Side-chain replacements in an antibody Fv against a PqqD family protein

The target is a PqqD family protein from Bacteroidales: MRIRKGFKVQFVGGENIILLQGTYGVDTTKIVSFNDTSLLLWRIYENKEFTSEEIAETLVDEFDIEKELAIKDAVNWIDILIRNRLIEQ

The starting Fv, numbered sequentially along each chain, is: VH: EVQLVESGGGLVKPGGSLKLSCAASGFTDDLYFLSWVRQTPEKRLEWVAMILSDPDLKYYPDSVKGRFTISRDNAKNTLYLQMSSLRSEDTAMYYCARDDLDYVIEYWGQGTLVTVSA VL: DIQMTQSPASQSASLGESVTITCLASQTVDIWLAWYQQKPGKSPQLLIYAANNLKDGVPSRFSGSGSGTKFSFKISSLQAEDFVSYYCQQYDEIPLTFGGGTKLEIK

Here is the predicted structure of the unmutated complex.
């Protein structure tokens, strides 16, 4: 799976956000807010394919957390991206 | 090849409880979402619960929030709906459903009937 | 919550005719609108997703259109098996919500 192209993280009011634009000129705007961990994962993976296992390994390496917790956090992060239609494949 | 098979429906009095189960098979995808959808005697379709790939991510409409609990056992490929404080308006055919990556319900089970009657 | 107003609630038609069913959303759902067919005694089956994409194996006489708040579903050249019930569903936002359904009956 991979992150869809055409989205930018912006720093607004002390938060890292992504603006979600409507499809085919439909006027909708939604915001996804990122904490520091979500932003780190986004920067690492925004231009490459990944699996939940790869993201979990990154979380173990970066935060020295238990593998079971890292797998859960990886799946959680991916689910939020899928829910906001930011993932393809 | 994808199959969803519900069970656990029956007759229950108002204020009672039931636990529905759904056995899922034939899935090849790594991550997928599961839902319960009910159809009332008036043939209205109502979504009543969703659970994401992370089993702690759960969503409900206000009509059932606090009374219904969705859960999943990924090792057994089984979805559950614990219903409590049942009301006559909860009488419906309850379908297990699999949501695609875009939340569209692509696969439906056969349903299990829940009747709430004094 | 997004309310889906589906019309008509019932429609009579003859074999070979065309029918159009509409759904109106109380706020924009972008393109995230699905159409389902339900035969008596069966669970619903997906026909169309993302407003206008036919699911694999669905006959080409079925079509969908629209975006935002207004969506249409059309059956061209009605066949005997098409005289069943149809539902729209928005899946843009939780809670997911369905239209009230349309029962299609043969004249």
């Amino acid at each position: 799976m991979r992150i869809r192209k055409g989205f930018k993280v912006q720093f607004v009011g002390g938060e890292n956000i992504i603006l979600l634009q409507g499809t085919y000129g439909v006027d909708t705007t939604k915001i996804v807010s990122f904490n520091d961990t979500s932003l780190l994962l986004w920067r690492i993976y925004e231009n490459k394919e990944f699996t939940s296992e790869e993201i979990a390994e990154t979380l173990v390496d970066e935060f020295d957390i238990e593998k079971e917790l890292a797998i859960k956090d990886a799946v959680n992060w991916i689910d939020i991206l899928i829910r906001n239609r930011l993932i393809e494949q | 090849e994808v199959q969803l098979v519900e069970s656990g429906g029956g007759l229950v009095k108002p204020g009672g409880s039931l636990k529905l189960s759904c056995a899922a098979s034939g899935f090849t995808d790594d991550l997928y979402f599961l839902s319960w959808v009910r159809q009332t005697p008036e043939k209205r379709l109502e979504w009543v619960a969703m659970i994401l790939s992370d089993p702690d991510l759960k969503y409900y409409p206000d009509s059932v929030k606090g009374r219904f609990t969705i859960s999943r056992d990924n090792a057994k490929n089984t979805l559950y709906l614990q219903m409590s404080s049942l009301r006559s308006e909860d009488t419906a055919m309850y379908y297990c459903a699999r949501d695609d990556l875009d939340y569209v319900i692509e696969y439906w089970g056969q349903g299990t009937l829940v009747t709430v009657s004094a | 919550d997004i309310q889906m107003t589906q019309s008509p609630a019932s429609q009579s038609a003859s074999l070979g005719e065309s029918v159009t069913i509409t759904c109106l959303a109380s706020q924009t759902v972008d393109i995230w609108l699905a159409w389902y067919q339900q035969k008596p005694g069966k669970s619903p089956q997906l026909l169309i997703y993302a407003a206008n994409n036919l699911k694999d194996g669905v006959p080409s006489r079925f079509s969908g259109s629209g975006s935002g708040t207004k969506f249409s579903f059309k059956i061209s050249s009605l066949q005997a098996e098409d005289f069943v019930s149809y539902y729209c569903q928005q899946y843009d936002e939780i809670p997911l919500t369905f239209g009230g359904g349309t029962k299609l009956e043969i004249k």

All structures and binding effects described here are computed, not measured.

The first variant combines heavy-chain S53N + D102V, and its predicted affinity is far lower than that of the starting design, our initial reference. S53 in CDR-H2 hydrogen-bonds to target D79, while the backbone of D102 in CDR-H3 bonds to target R85. Asparagine may overfill the serine's space, and valine removes a negative charge near the arginine, but the variant yields no reliable pose in which to examine either idea.

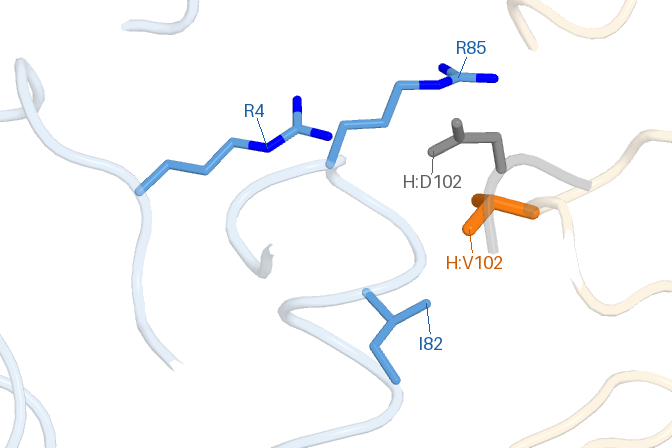
Heavy-chain D102V is overlaid on the reference pose near target R4, I82 and R85, with the old side chain gray, the new one orange and target residues blue. Each close-up shows one of several predicted models, with close polar atoms joined by dashes; only those that persist from model to model count as bonds in the text.

Heavy-chain K58I is computed to be favorable and becomes the reference. Neither side chain at this CDR-H2 position makes steady contact with the target, yet the pose shifts. Heavy-chain L31 leaves target I78, packs on M1 and forms a backbone hydrogen bond to Q89. Heavy-chain P55 gains target S52, while F33 and L52 lose their packing on target D79. The benefit seems indirect, perhaps arising from how the loop is seated.

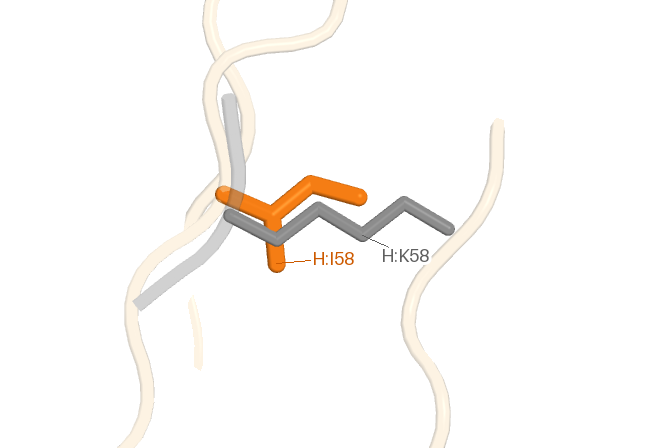
Heavy-chain K58I is shown with the earlier binder overlaid on the variant's pose and no target residue close enough to draw.

With heavy-chain Y59P, predicted affinity is much lower. In the reference, this CDR-H2 tyrosine hydrogen-bonds to target D79 and packs against D79 and R83. Proline has neither the hydroxyl nor the broad aromatic face, and it constrains the backbone. Any of these differences could explain why no dependable complex emerges.

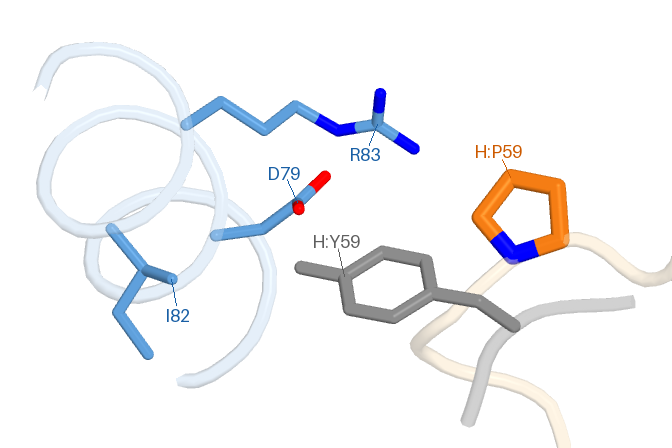
Heavy-chain Y59P is overlaid on the reference pose beside target D79, I82 and R83.

Light-chain W32Y + N53K gives higher predicted affinity, and both replacements are carried forward. In CDR-L1, tyrosine packs on target R85 as tryptophan did, and light-chain D30 gains packing on target V26. Position 53 in CDR-L2 has no steady target contact before or after. These modest changes do not reveal which replacement helps.

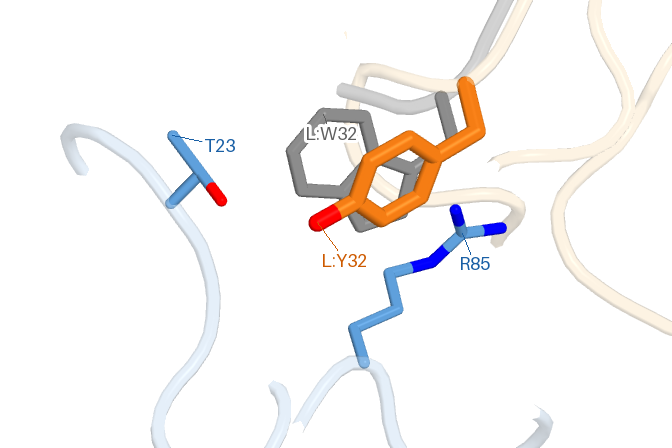
Light-chain W32Y is shown with target T23 and R85.

Heavy-chain L31I with light-chain D30Y + I31F is computed to be strongly unfavorable. In CDR-H1, isoleucine keeps target M1 and the backbone bond to Q89 but loses the packing on Q89. In CDR-L1, D30 hydrogen-bonds to both the side chain and backbone of target T23, whereas tyrosine only packs on V26. Light-chain F31 trades T23 for target Y24, G25 and V26. Losing the polar anchor on T23 is a plausible cost, though the replacements cannot be separated here.

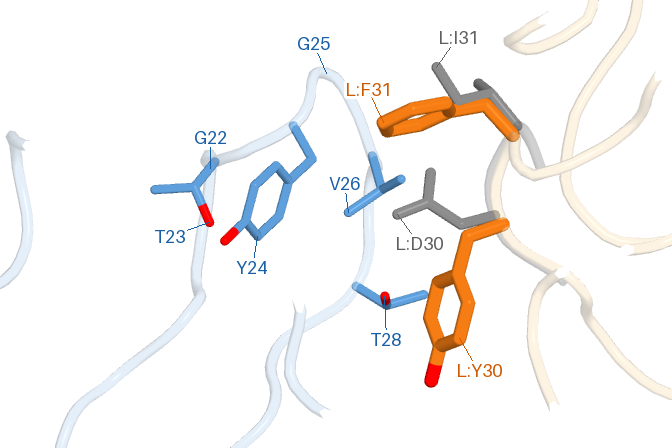
Light-chain D30Y + I31F is shown along the target stretch from G22 to T28.

Predicted affinity is essentially unchanged by heavy-chain L52F + L101I + Y103F, so the reference stays. Positions 52 and 103 still pack on target I82, and position 101 in CDR-H3 moves from target E88 to I87. Heavy-chain L57 loses target V75. All the new side chains are hydrophobic, which may be why the combination is tolerated.

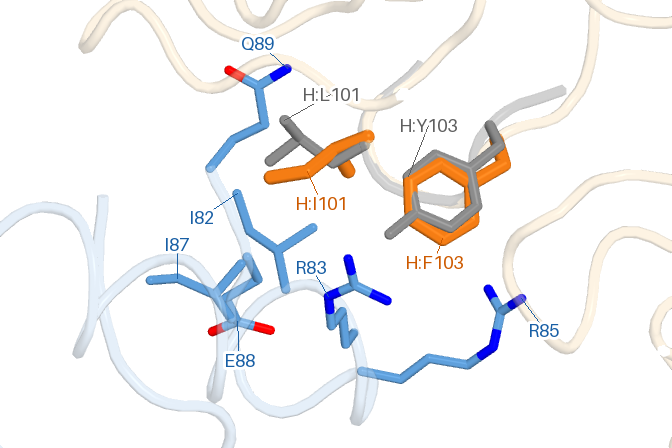
Heavy-chain L101I + Y103F is shown with target I82, R83, R85, I87, E88 and Q89.

For heavy-chain P55V with light-chain I31D, predicted affinity is lower. The CDR-H2 proline packs on target S52, V75 and I78, and valine loses I78. Light-chain position 31 moves from target T23 to Y24, and its neighbor D30 loses its hydrogen bonds to T23. Poorer packing on the helix, the disturbed CDR-L1 anchor, or both could be responsible.

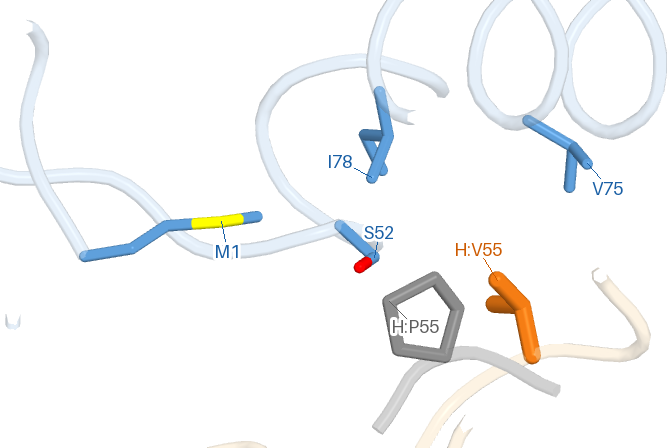
Heavy-chain P55V is shown with target M1, S52, V75 and I78.

Heavy-chain D30A + P55N + Y103D is computed to be very unfavorable, and its pose is too uncertain to interpret. In the reference, heavy-chain D30 only grazes target Q89, but P55 and Y103 cover the hydrophobic target residues V75, I78 and I82. Putting an amide and a carboxylate against that surface would probably carry a desolvation cost with little in return.

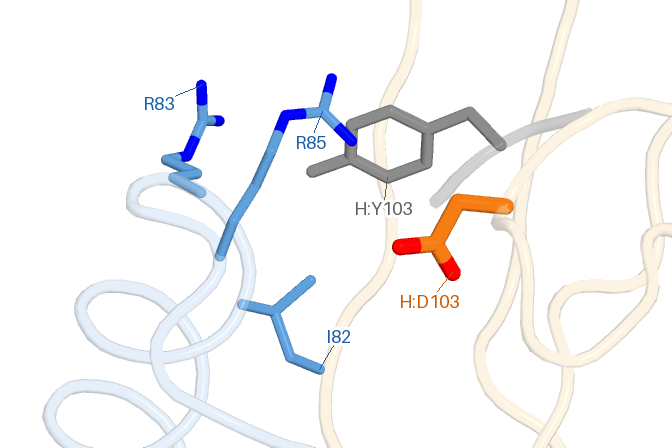
Heavy-chain Y103D is overlaid on the reference pose near target I82, R83 and R85.

Heavy-chain D56N + D99N with light-chain Y32L has higher predicted affinity and becomes the new reference. D56 in CDR-H2 only brushes target V75, whereas N56 hydrogen-bonds to target S52. Nearby, heavy-chain D54 gains a bond to the S52 backbone, and both D54 and L52 now pack on target M1. In exchange, heavy-chain F33 and L52 give up packing on target I82, and P55 on S52. Heavy-chain position 99 has no steady contact in either form, and light-chain L32 scarcely reaches target R85, where tyrosine packed. A neutral amide may suit the neighborhood of acidic target E53 better than aspartate does, but no single replacement can be credited.

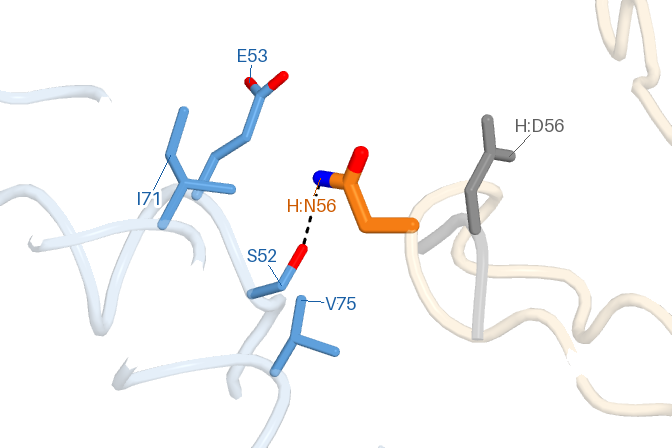
Heavy-chain D56N is shown with target S52, E53, I71 and V75.

Light-chain I31F on its own is computed to be about neutral and is not kept. Isoleucine now packs on target Y24, and phenylalanine does the same, so the ring seems to add little. This suggests that the earlier loss with I31F came from its companions, heavy-chain L31I or light-chain D30Y, although the reference has since changed.

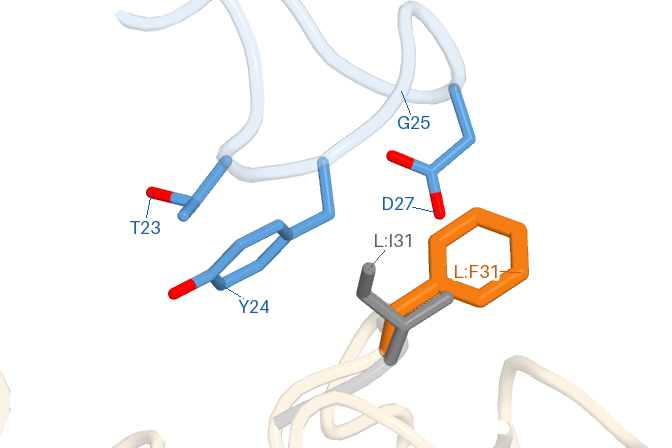
Light-chain I31F is shown with target T23, Y24, G25 and D27.

Predicted affinity is far lower with heavy-chain D29P. The CDR-H1 aspartate makes only marginal contact with target Q89, and proline makes no steady contact. Yet heavy-chain L31 loses its packing on target M1 and Q89, and L52 moves from target M1 to I82. New contacts from heavy-chain F33 and S53 to target Q89 apparently do not compensate. Proline may reshape the loop that positions L31, showing how a peripheral residue can matter.

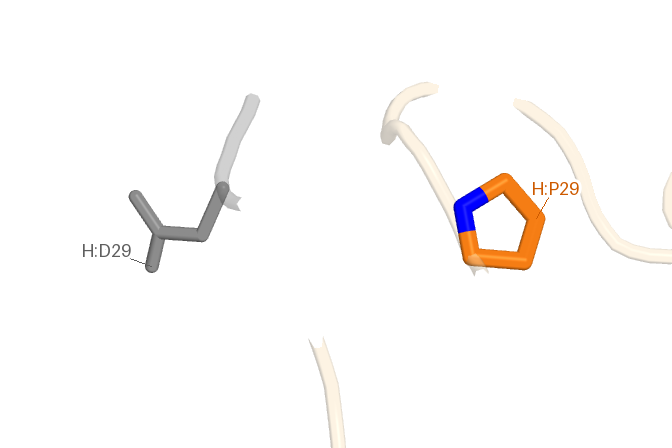
Heavy-chain D29P is shown with the earlier binder overlaid on the variant's pose and no target residue close enough to draw.

The combination heavy-chain N56I + L57I + D102G is computed to be unfavorable. Isoleucine at 56 cannot make the side-chain hydrogen bond to target S52. L57 spans target V75, I78 and I82, whereas I57 meets V75 and D79. Glycine at 102 keeps the backbone bond to target R85 but loses the salt bridge. Heavy-chain D54 also loses target M1 and the S52 backbone, and comes close to the like-charged target E53. Any of these changes could contribute.

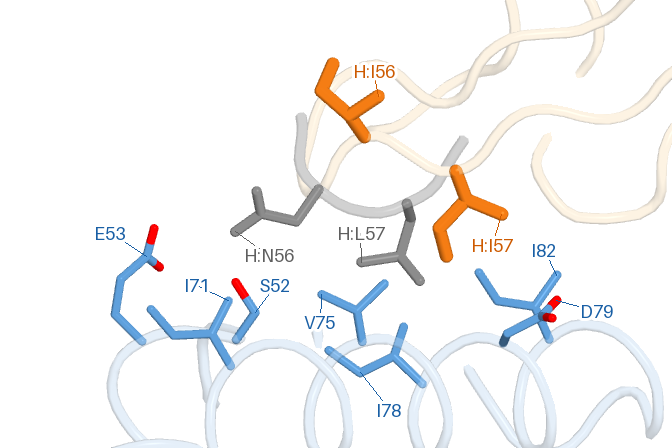
Heavy-chain N56I + L57I is shown with target S52, E53, V75, I78, D79 and I82.

Heavy-chain L52N alone gives much lower predicted affinity, with no trustworthy pose. The CDR-H2 leucine packs on target M1, and asparagine is similar in size but polar. Since phenylalanine was tolerated here in an earlier combination, the position probably needs nonpolar surface more than an exact shape.

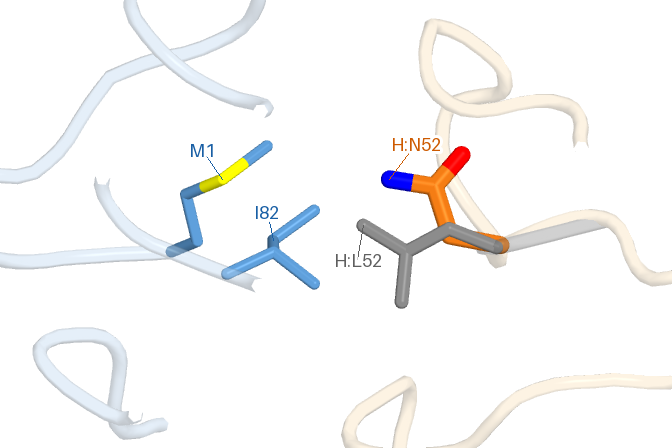
Heavy-chain L52N is overlaid on the reference pose beside target M1 and I82.

With heavy-chain L31F + L52H + D102E, predicted affinity is lower. F31 packs on target Q89 but loses M1 and the backbone bond to Q89. H52 keeps target M1 and adds a hydrogen bond to the Q89 backbone. The longer E102 retains the backbone bond to target R85, but its salt bridge switches to target R4. The new polar contacts appear not to repay what is lost.

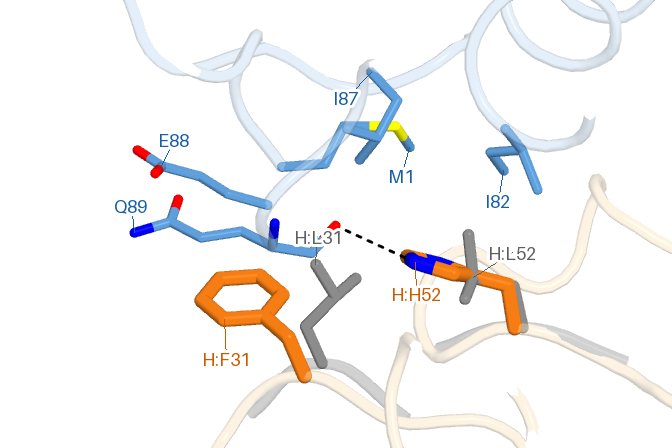
Heavy-chain L31F + L52H is shown with target M1, I82, I87, E88 and Q89.

Heavy-chain L101H is computed to be highly unfavorable. Leucine packs on target E88, while histidine moves to Q89. Heavy-chain L31 loses its packing on target M1 and Q89, and L52 also loses M1, although L57 gains it. Isoleucine was tolerated at 101 in combination, so the polar ring may be the problem, perhaps by crowding L31 away from the target's C-terminus.

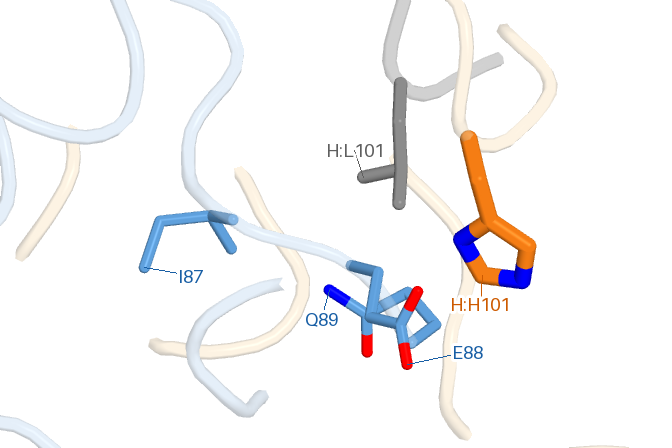
Heavy-chain L101H is shown with target I87, E88 and Q89.

Heavy-chain F33P + L57D with light-chain D30Y has far lower predicted affinity and gives no well-defined complex. F33 has only slight contact with target I82, but proline could distort CDR-H1. L57D puts a charge where leucine covers target V75, I78 and I82, near acidic D79. D30Y removes the carboxylate that bonds to target T23. Their separate costs are unknown.

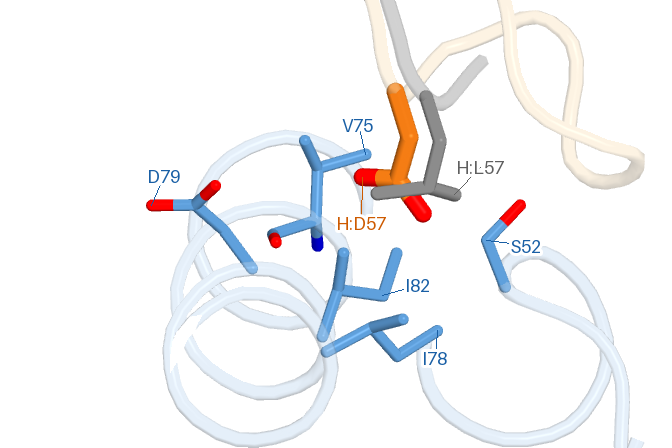
Heavy-chain L57D is overlaid on the reference pose with target S52, V75, I78, D79 and I82.

The best design overall carries heavy-chain D56N + K58I + D99N and light-chain W32L + N53K. Its modelled interface is confident, and its predicted affinity is far higher than at the start. Its sequence is: VH: EVQLVESGGGLVKPGGSLKLSCAASGFTDDLYFLSWVRQTPEKRLEWVAMILSDPNLIYYPDSVKGRFTISRDNAKNTLYLQMSSLRSEDTAMYYCARNDLDYVIEYWGQGTLVTVSA VL: DIQMTQSPASQSASLGESVTITCLASQTVDILLAWYQQKPGKSPQLLIYAANKLKDGVPSRFSGSGSGTKFSFKISSLQAEDFVSYYCQQYDEIPLTFGGGTKLEIK

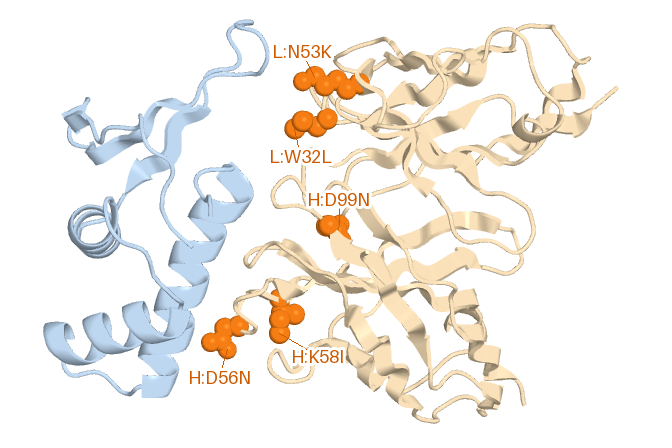
The final complex is shown with the target pale blue, the Fv pale orange and side chains that differ from the start as orange spheres.

Against this target, the predictions favor nonpolar side chains at heavy-chain 31, 52 and 101, where leucines meet the target's chain ends at M1, E88 and Q89. They also favor covering the hydrophobic helix face of V75, I78 and I82 with heavy-chain L57 and an aromatic residue at 103, while heavy-chain Y59 engages target D79 and R83. Polar groups surround this packing. Heavy-chain D54 and N56 bond to target S52, and light-chain D30 to target T23. Target R85 takes a salt bridge from heavy-chain D102 and backbone bonds from that residue and light-chain Y91 and D92. Light-chain 31 accepts isoleucine or phenylalanine against target Y24, and heavy-chain 58 does better with isoleucine than lysine despite having no steady contact.

The predictions disfavor proline at heavy-chain 29 or 59, asparagine at heavy-chain 52 and histidine at heavy-chain 101. On weaker evidence from combined replacements, they also argue against placing charges on the hydrophobic helix face, replacing heavy-chain L31 or P55, and giving up the aspartates at heavy-chain 102 and light-chain 30.